# An antibody Fv against a PucR helix-turn-helix domain protein

Target, a PucR C-terminal helix-turn-helix domain-containing protein from Eubacteriales: MLKSIEGRSDLIAKEIQVLAAHDKEKGTQYCETLYHYLTCCRSLVKTCDALFTHRNTVLYRIRRMQDDFRIPLDDPAVHADLLLGVSLLLFEEKGPDFFLSAVNKTTS

Starting Fv, heavy chain (HC) and light chain (LC): VH: EVKLVESGGGLVQPGGSLKLSCATSGFTFSKYAMYWVRQNSEKRLEWVAFISASGNNTFYADIVKGRFTISRDNAKNTLYLQMSRLKSEDTAMYYCTRARTSGRSSYDNFEPFGDWGQGTLVTVSA VL: DIQMTQTTSSLSASLGDRVTISCRASQDYSISVNWYQQKPDGTVKLLIFYIDKLQSGVPSRFSGSGSGTDYSLTISNLEQEDIATYFCQQAVEPPGTFGGGTKLEIL

Co-folded model of the target and the binder:
């Protein structure tokens, strides 16, 4: 499956692939931020709690994702596609343990 | 009680190599991300390298990529910085630093630098 | 990359004064900022993280504030031990750029 995902980049929006490449190159956490933002129903408070970070850091990352990475966060019609794409890339990079920790954080 | 003690600095010629060490105590080393931060002769501080608590993720400032390698030995509570192909611009005081918290160290390349060692001086001079 | 500017490189004040050290960010909406103290012997410690959170063991006379492009560290009731250089750092992403520092001297 992981090799199939690498060969099937058409399943993952181009913007999400660019975002993940930036995280790998710069050591940023945009994919993780996007995942929590979408799974927390775009609640800043819940997103900050899940990431253990300041609200201004989350707001900064959201604005950069919209403005510099052109991710359409304000369009609910694409949220499922964005979440699928970022989840596949996070699974590839961090494995299933990321999702066990993320689910636990969001339910607390 | 957190203690970070750097060693291995010294005088080296351009093109040379050094390996810095940071001996740690007073905390559970394997739970914290670690960093190297340097201060040049103009007193500017800059981040050099990051290593996650497990050691599985490393990141470097662009100016040192390919020349420096950060590593850790969690059994010995020791952080390392292998420096190669040193340049005069690498002359600085090198500080070992620990992330402020342990709960975020696997993913957060950008914790505040919560604890600092006293530094070890690296001088690169012909 | 976000640039952090401390335009005041040196500042003199008297014991007991209230001192404000400023830091400006190159981007126009709010970020997060840390503050560090470097004593003359080279010892560095974290004072304030995430704009206004006081690190454990730091005296309450230190405080932080800011929004937009402008951030400040305030020292109330200045004491002799506060002779140091103070650095701000953007805390939103790598590379965490530091300001150039502000050296505080006591008259």
């Amino acid at each position: 499956m992981l090799k199939s995902i690498e060969g099937r980049s058409d399943l993952i929006a181009k913007e999400i692939q660019v975002l993940a490449a930036h995280d790998k190159e710069k050591g940023t956490q945009y994919c993780e931020t996007l995942y929590h933002y979408l799974t927390c129903c775009r609640s800043l408070v819940k997103t900050c709690d899940a990431l253990f970070t300041h609200r201004n850091t989350v707001l900064y990352r959201i604005r950069r994702m919209q403005d510099d990475f052109r991710i359409p966060l304000d369009d609910p019609a694409v949220h499922a596609d964005l979440l699928l794409g970022v989840s596949l890339l996070l699974f590839e990079e961090k494995g299933p343990d990321f999702f066990l920790s993320a689910v636990n954080k969001t339910t607390s | 009680e957190v203690k970070l003690v750097e060693s291995g600095g010294g005088l080296v010629q351009p093109g040379g190599s050094l390996k810095l060490s940071c001996a740690t105590s007073g905390f559970t080393f394997s739970k914290y991300a670690m960093y190297w931060v340097r201060q040049n002769s103009e007193k500017r501080l800059e981040w050099v390298a990051f290593i996650s608590a497990s050691g599985n993720n490393t990141f470097y400032a662009d100016i040192v990529k390919g020349r420096f390698t950060i590593s850790r030995d969690n059994a010995k509570n020791t952080l390392y910085l292998q420096m190669s192909r040193l340049k005069s611009e690498d002359t600085a005081m090198y500080y070992c630093t620990r992330a402020r918290t342990s709960g975020r160290s696997s993913y957060d390349n950008f914790e505040p630098f919560g604890d600092w060692g006293q530094g070890t001086l690296v001088t690169v001079s012909a | 990359d976000i640039q952090m500017t401390q335009t005041t490189s040196s500042l003199s004040a008297s014991l007991g004064d209230r001192v404000t050290i400023s830091c400006r960010a190159s981007q126009d909406y709010s970020i997060s900022v840390n503050w560090y103290q470097q004593k003359p012997d080279g010892t560095v410690k974290l004072l304030i993280f995430y704009i206004d959170k006081l690190q454990s063991g730091v005296p309450s006379r230190f405080s932080g504030s800011g929004s937009g492009t402008d951030y400040s560290l305030t020292i109330s009731n200045l004491e002799q031990e506060d002779i140091a250089t103070y650095f701000c750092q953007q805390a939103v992403e790598p590379p965490g750029t530091f300001g150039g520092g502000t050296k505080l001297e006591i008259l």

The site had two main parts. The LC lay against the target's His54 loop and the helix bearing Asn56, Thr57, Tyr60, Arg63 and Arg64, while the HC mostly faced the stretch from Lys26 to Glu32. LC Glu93 spanned the two.

All structures were modelled, and every statement about binding is a prediction drawn from those models rather than a measurement. Numbering is sequential along each chain, and residues without an HC or LC label belong to the target.

## CDR-H3 and the LC contacts around Tyr60

The predicted verdict on HC p.Gly103Ala with HC p.Asn109Leu was essentially unchanged binding. HC position 103 made no lasting contact either way, and HC Leu109 traded a glancing touch on Gln29 for packing against Gly27. The starting Fv remained the working design.

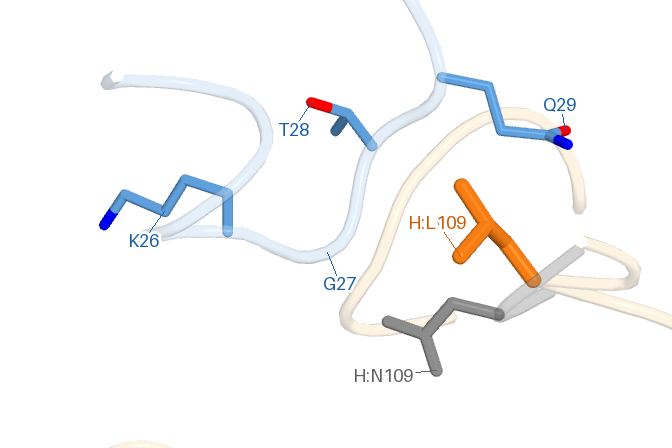
HC p.Asn109Leu beside target Lys26 to Gln29, with the old side chain gray, the new one orange and target residues blue. These views use one predicted model apiece and draw its polar contacts as dashes; a bond that most other predictions lack is treated as absent in the text.

Against the working design, LC p.Tyr29Ile with LC p.Glu93Arg lost heavily on predicted binding. LC Tyr29 had rested against Tyr60 and Arg63, while LC Glu93 had hydrogen-bonded to Tyr30 and Tyr60 and formed a salt bridge with Arg64. The candidate could not be placed reliably, but an arginine facing Arg64 would plausibly turn attraction into repulsion.

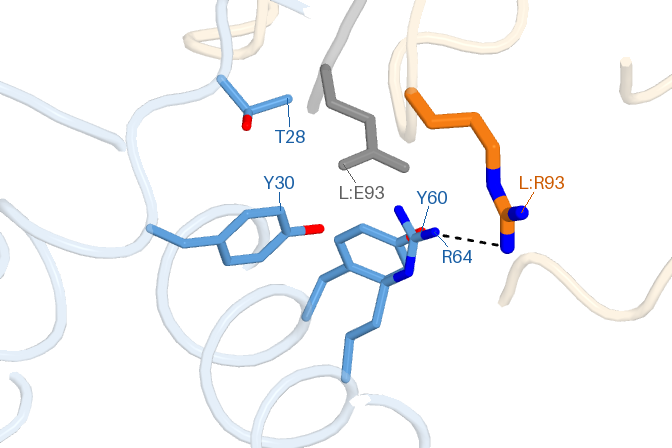
LC p.Glu93Arg with target Thr28, Tyr30, Tyr60 and Arg64.

The candidate pairing HC p.Tyr107Phe with LC p.Tyr50Met showed no real change in computed affinity. HC Tyr107 had lain against Glu32 and Phe98, whereas the phenylalanine only grazed Lys26 and Gly27. LC Met50 kept the contact with His54. Neither tyrosine seemed indispensable here, but neither mutation was kept.

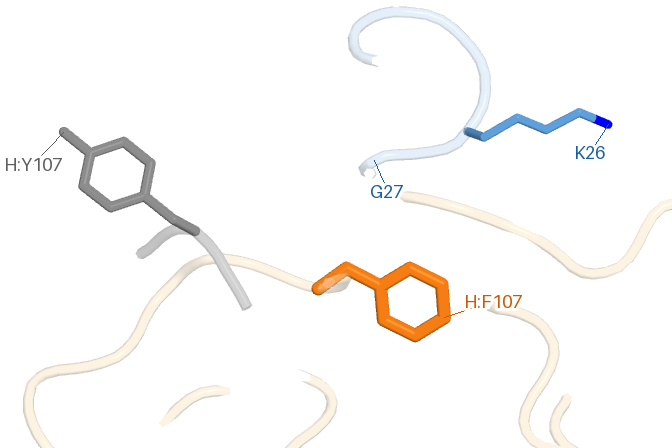
HC p.Tyr107Phe near target Lys26 and Gly27, with the old binder superposed on the new pose.

According to the prediction, HC p.Tyr107Val with LC p.Glu93Arg bound far worse than the working design. Again no trustworthy pose emerged. Valine removed the ring that had reached Glu32 and Phe98, but the charge reversal opposite Arg64, common to both unplaceable candidates, was the stronger suspect.

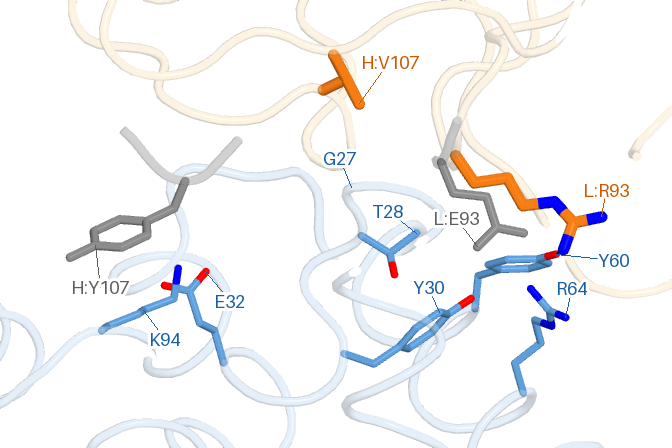
LC p.Glu93Arg and HC p.Tyr107Val amid target Tyr30, Glu32, Tyr60 and Arg64.

For LC p.Tyr29Asp with LC p.Tyr50Leu, the modelled verdict was sharply reduced binding. LC Leu50 still met His54, but LC Asp29 lost Tyr60 and hardly reached Arg63. An acid near an arginine looks attractive, yet it apparently could not replace a broad aromatic surface, though the leucine may have shared the blame.

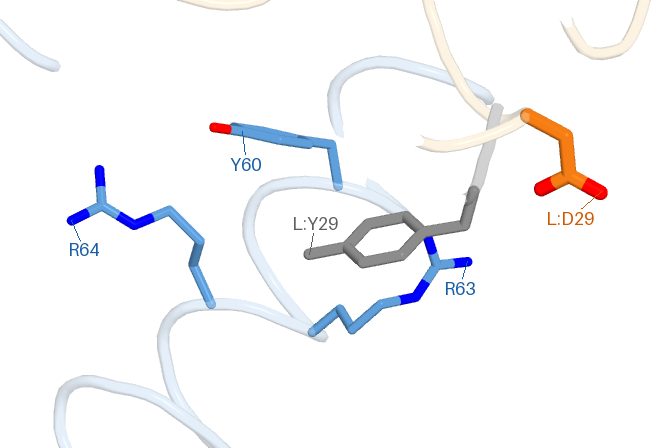
LC p.Tyr29Asp opposite target Tyr60, Arg63 and Arg64.

## The His54 loop, Thr57 and the surrounding contacts

LC p.Ser32Asn with LC p.Val92Ile was expected to beat the working design on binding. LC Ser32 had only skimmed His54, Asn56 and Thr57; the longer asparagine hydrogen-bonded to His54 and Thr57 and leaned on the histidine. LC Ile92 kept the valine's contacts with Thr57 and Tyr60, perhaps filling the space better. Although the salt bridge from HC Asp62 to Lys26 lapsed, both mutations were carried into the working design.

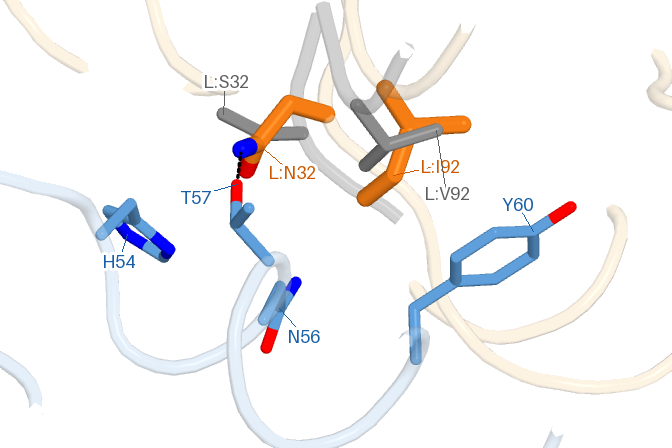
LC p.Val92Ile and LC p.Ser32Asn with target His54, Asn56, Thr57 and Tyr60.

Combining HC p.Asp108Asn with LC p.Glu93Leu gave a large loss in predicted affinity. HC Asn108 stayed against Gln29 and added a backbone hydrogen bond to Arg61. LC Leu93 still touched Tyr60 but gave up both tyrosine hydrogen bonds and the Arg64 salt bridge, and HC Phe59 left Lys26. Removing the LC carboxylate thus looked costly even without reversing its charge.

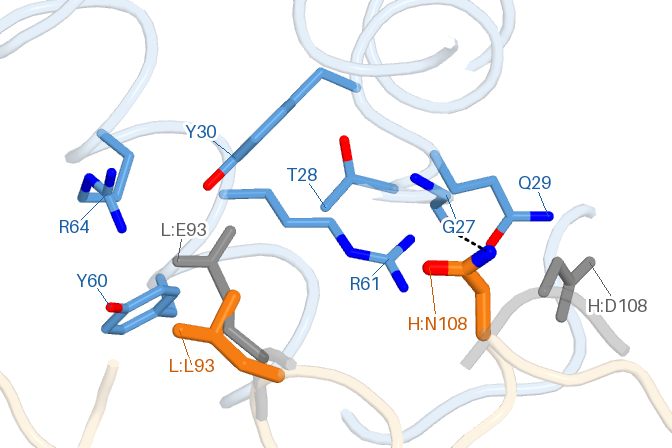
LC p.Glu93Leu and HC p.Asp108Asn with target Gln29, Tyr30, Tyr60, Arg61 and Arg64.

The candidate carrying LC p.Tyr29Ser and LC p.Ile92Glu was predicted to bind worse than the working design. LC Ser29 hydrogen-bonded to Arg63 but lost Tyr60, and LC Glu92 added a hydrogen bond to Thr57 while keeping its packing. Salt bridges also formed from LC Asp28 to Arg63 and from HC Asp62 to Lys26. These polar gains apparently did not repay the loss of nonpolar cover around Tyr60.

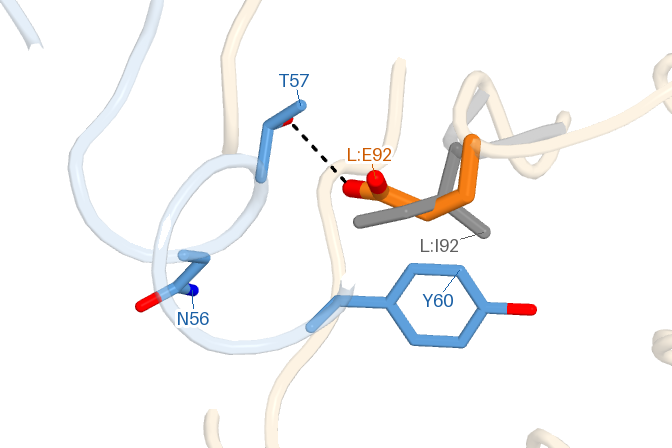
LC p.Ile92Glu beside target Asn56, Thr57 and Tyr60.

The computed verdict on HC p.Ser105Asn with LC p.Pro94Gly was weaker binding. HC position 105 stayed clear of the target, while glycine lost the proline's contact with Thr28. LC Ile2 left Tyr60 and LC Glu93 packed less closely with Arg64, although HC Asn109 gained a hydrogen bond to the Leu51 backbone. A more flexible CDR-L3 may have been responsible.

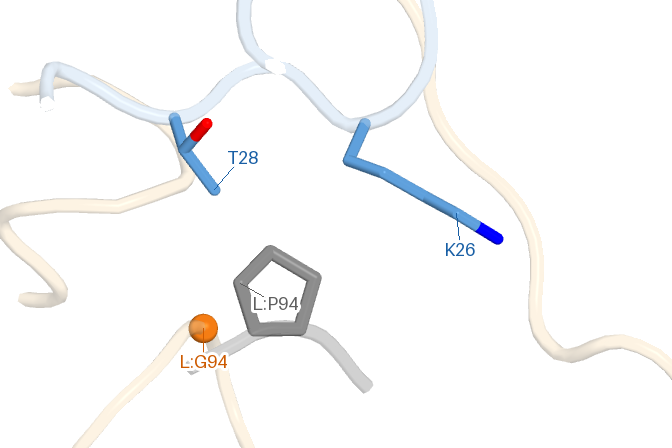
LC p.Pro94Gly near target Lys26 and Thr28.

Relative to the working design, LC p.Asn32Leu with LC p.Ile92Pro lost on modelled binding. LC Leu32 lay against His54 and Asn56 but could not make the amide's hydrogen bonds. LC Pro92 still met Thr57 and Tyr60, while neighbouring LC Glu93 lost its hydrogen bond to Tyr60. Contacts gained elsewhere did not compensate, suggesting that this part of the target needed polar partners as well as shape.

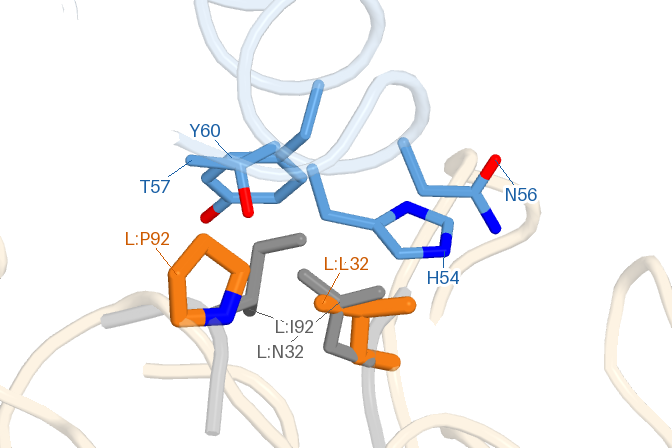
LC p.Asn32Leu and LC p.Ile92Pro with target His54, Asn56, Thr57 and Tyr60.

## The Gly27 loop and the interface rim

HC p.Ser105His with HC p.Asp108Asn brought a gain in modelled affinity. HC His105 made no consistent contact, but HC position 108 shifted from Gln29 to Gly27, forming a hydrogen bond between the backbones. HC Tyr107 gained contact with Gln29 and a hydrogen bond to Glu32, and the HC Asp62 salt bridge returned, though LC Glu93 lost its Tyr60 hydrogen bond and some Arg64 packing.

Shedding a negative charge near Glu32 may have helped CDR-H3 settle, but neither mutation was tested alone. Both joined the working design, which further implicated LC p.Glu93Leu in the earlier predicted loss.

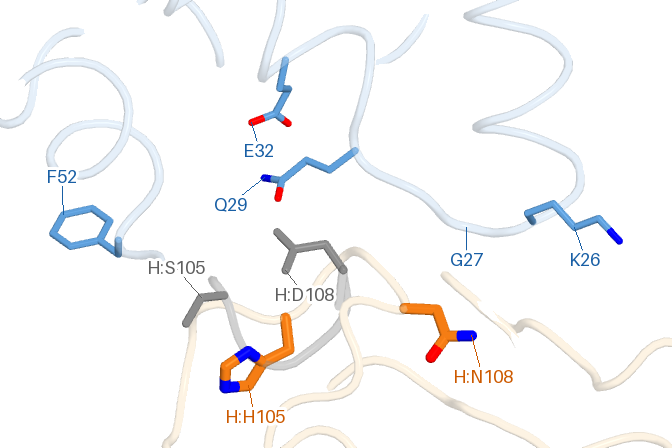
HC p.Asp108Asn and HC p.Ser105His with target Lys26, Gly27, Gln29, Glu32 and Phe52.

By prediction, HC p.Thr101Asn with LC p.Gln55His bound about as well as the working design. Neither position engaged the target before or after. LC Pro94 picked up Lys26 to no evident benefit, and the mutations were dropped.

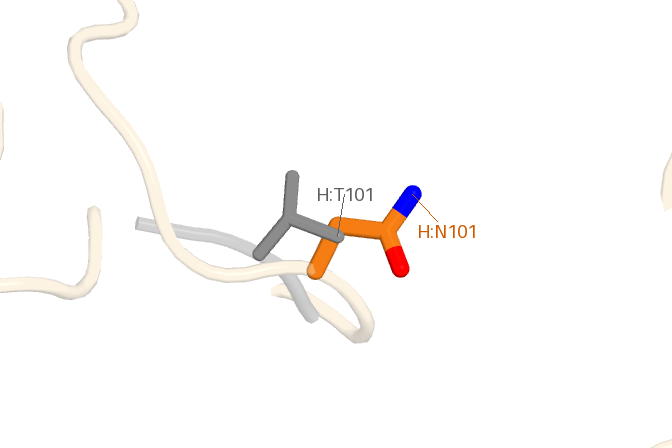
HC p.Thr101Asn, with no target residue near enough to draw.

The expected verdict on HC p.Ser54Thr with LC p.Ser30Asp was little change in binding. HC position 54 remained out of contact, and LC Asp30, like the serine, merely brushed Asn56 and Tyr60. HC Tyr107 gained Thr28, but the working design stood.

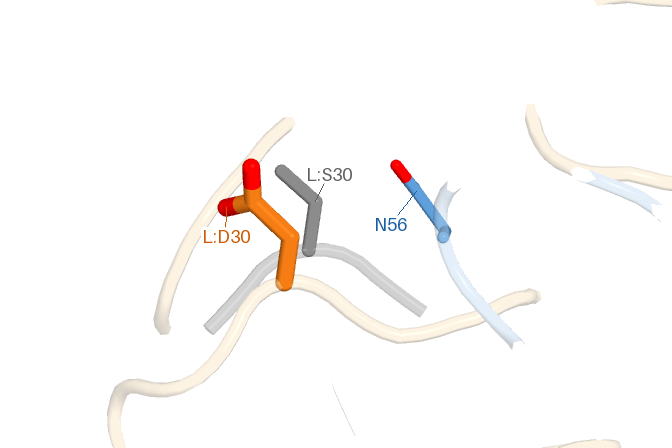
LC p.Ser30Asp near target Asn56.

Set against the working design, HC p.Phe59Thr with LC p.Pro94Thr was predicted to bind more weakly. HC Phe59 had covered Lys26 and Gly27, and LC Pro94 had met Thr28; the threonines made only fleeting contact with this stretch. HC Asn108 also lost Gly27. Despite gains at Phe52 and Tyr60, removing both rings seemed to leave the loop poorly held.

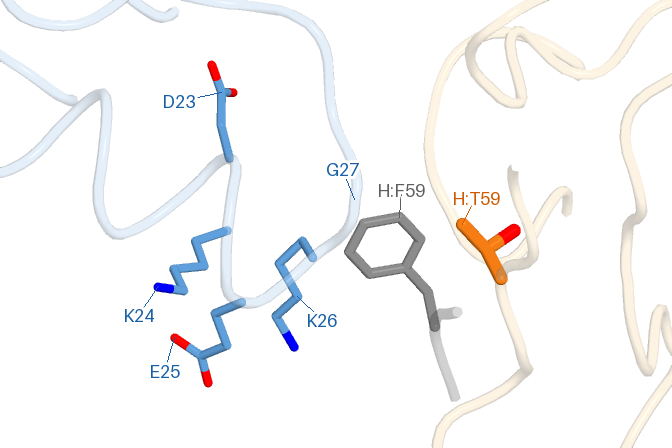
HC p.Phe59Thr beside target Asp23 to Gly27.

HC p.Asn57Lys with HC p.Pro112Ala left computed affinity about level and was not retained. Neither original residue had a stable contact, and the new lysine approached the like-charged Lys94. HC Tyr107 lost its Glu32 hydrogen bond and HC Asn108 lost Gly27, so the contacts did not explain the tie.

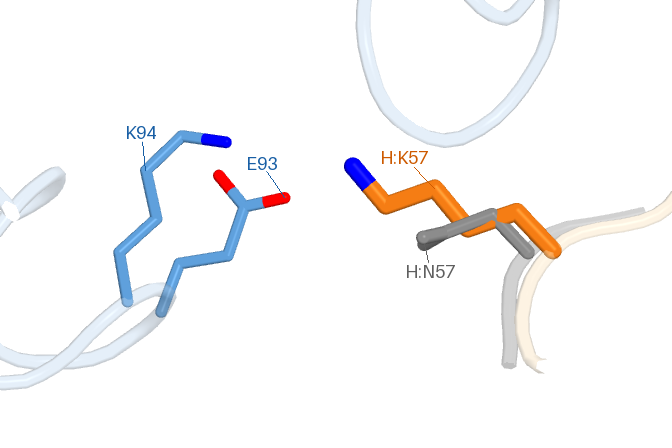
HC p.Asn57Lys near target Glu93 and Lys94.

According to the model, HC p.Arg104Tyr with HC p.Asn108His bound less well than the working design. The tyrosine removed a positive charge near Lys105 but exchanged Phe52 for Thr106. HC His108 spread across Gly27 to Gln29, with hydrogen bonds to Gly27 and Arg61. Meanwhile HC Phe59 and HC Asp62 both released Lys26, so the bulkier loop may have made contacts at its neighbours' expense.

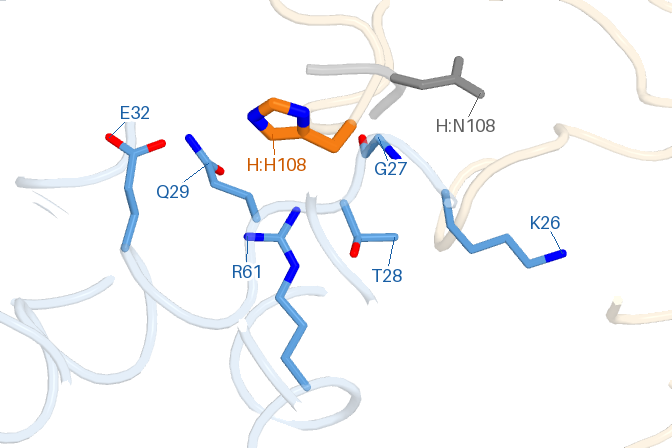
HC p.Asn108His with target Lys26 to Gln29, Glu32 and Arg61.

## What the target asked of a binder

The best design carried LC p.Ser32Asn, LC p.Val92Ile, HC p.Ser105His and HC p.Asp108Asn. It was predicted to bind better than the start, with moderate confidence in the interface.

Its sequence: VH: EVKLVESGGGLVQPGGSLKLSCATSGFTFSKYAMYWVRQNSEKRLEWVAFISASGNNTFYADIVKGRFTISRDNAKNTLYLQMSRLKSEDTAMYYCTRARTSGRHSYNNFEPFGDWGQGTLVTVSA VL: DIQMTQTTSSLSASLGDRVTISCRASQDYSINVNWYQQKPDGTVKLLIFYIDKLQSGVPSRFSGSGSGTDYSLTISNLEQEDIATYFCQQAIEPPGTFGGGTKLEIL

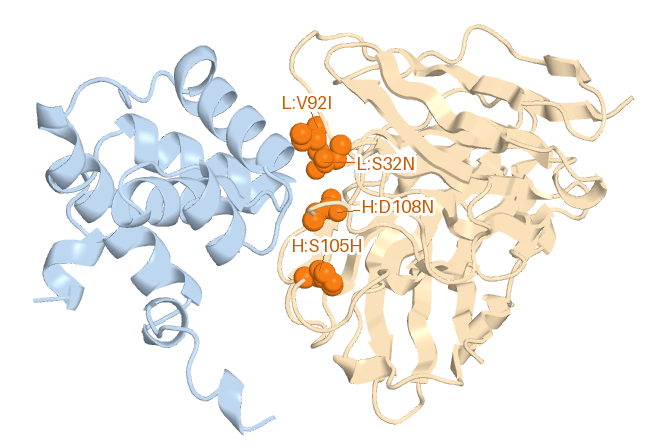
The whole final complex, with the target pale blue, the binder pale orange and side chains that differ from the start as orange spheres.

With mutations always paired, individual preferences remained inferences. The predictions most strongly favored glutamate at LC 93, facing Tyr30 and Arg64, and an aromatic ring at LC 29, across Tyr60 and Arg63. They also favored a hydrogen-bonding amide at LC 32 for His54 and Thr57, and a branched hydrophobic residue at LC 92.

Around Lys26 to Thr28, they favored HC Phe59, LC Pro94 and a compact, neutral HC Asn108, with HC Tyr107 reaching Glu32. Peripheral positions such as HC 54, HC 101 and LC 55 appeared tolerant. The models disfavored a positive or greasy residue opposite Arg64, loss of the LC 94 proline, and trading the cover over Tyr60 for extra polar contacts.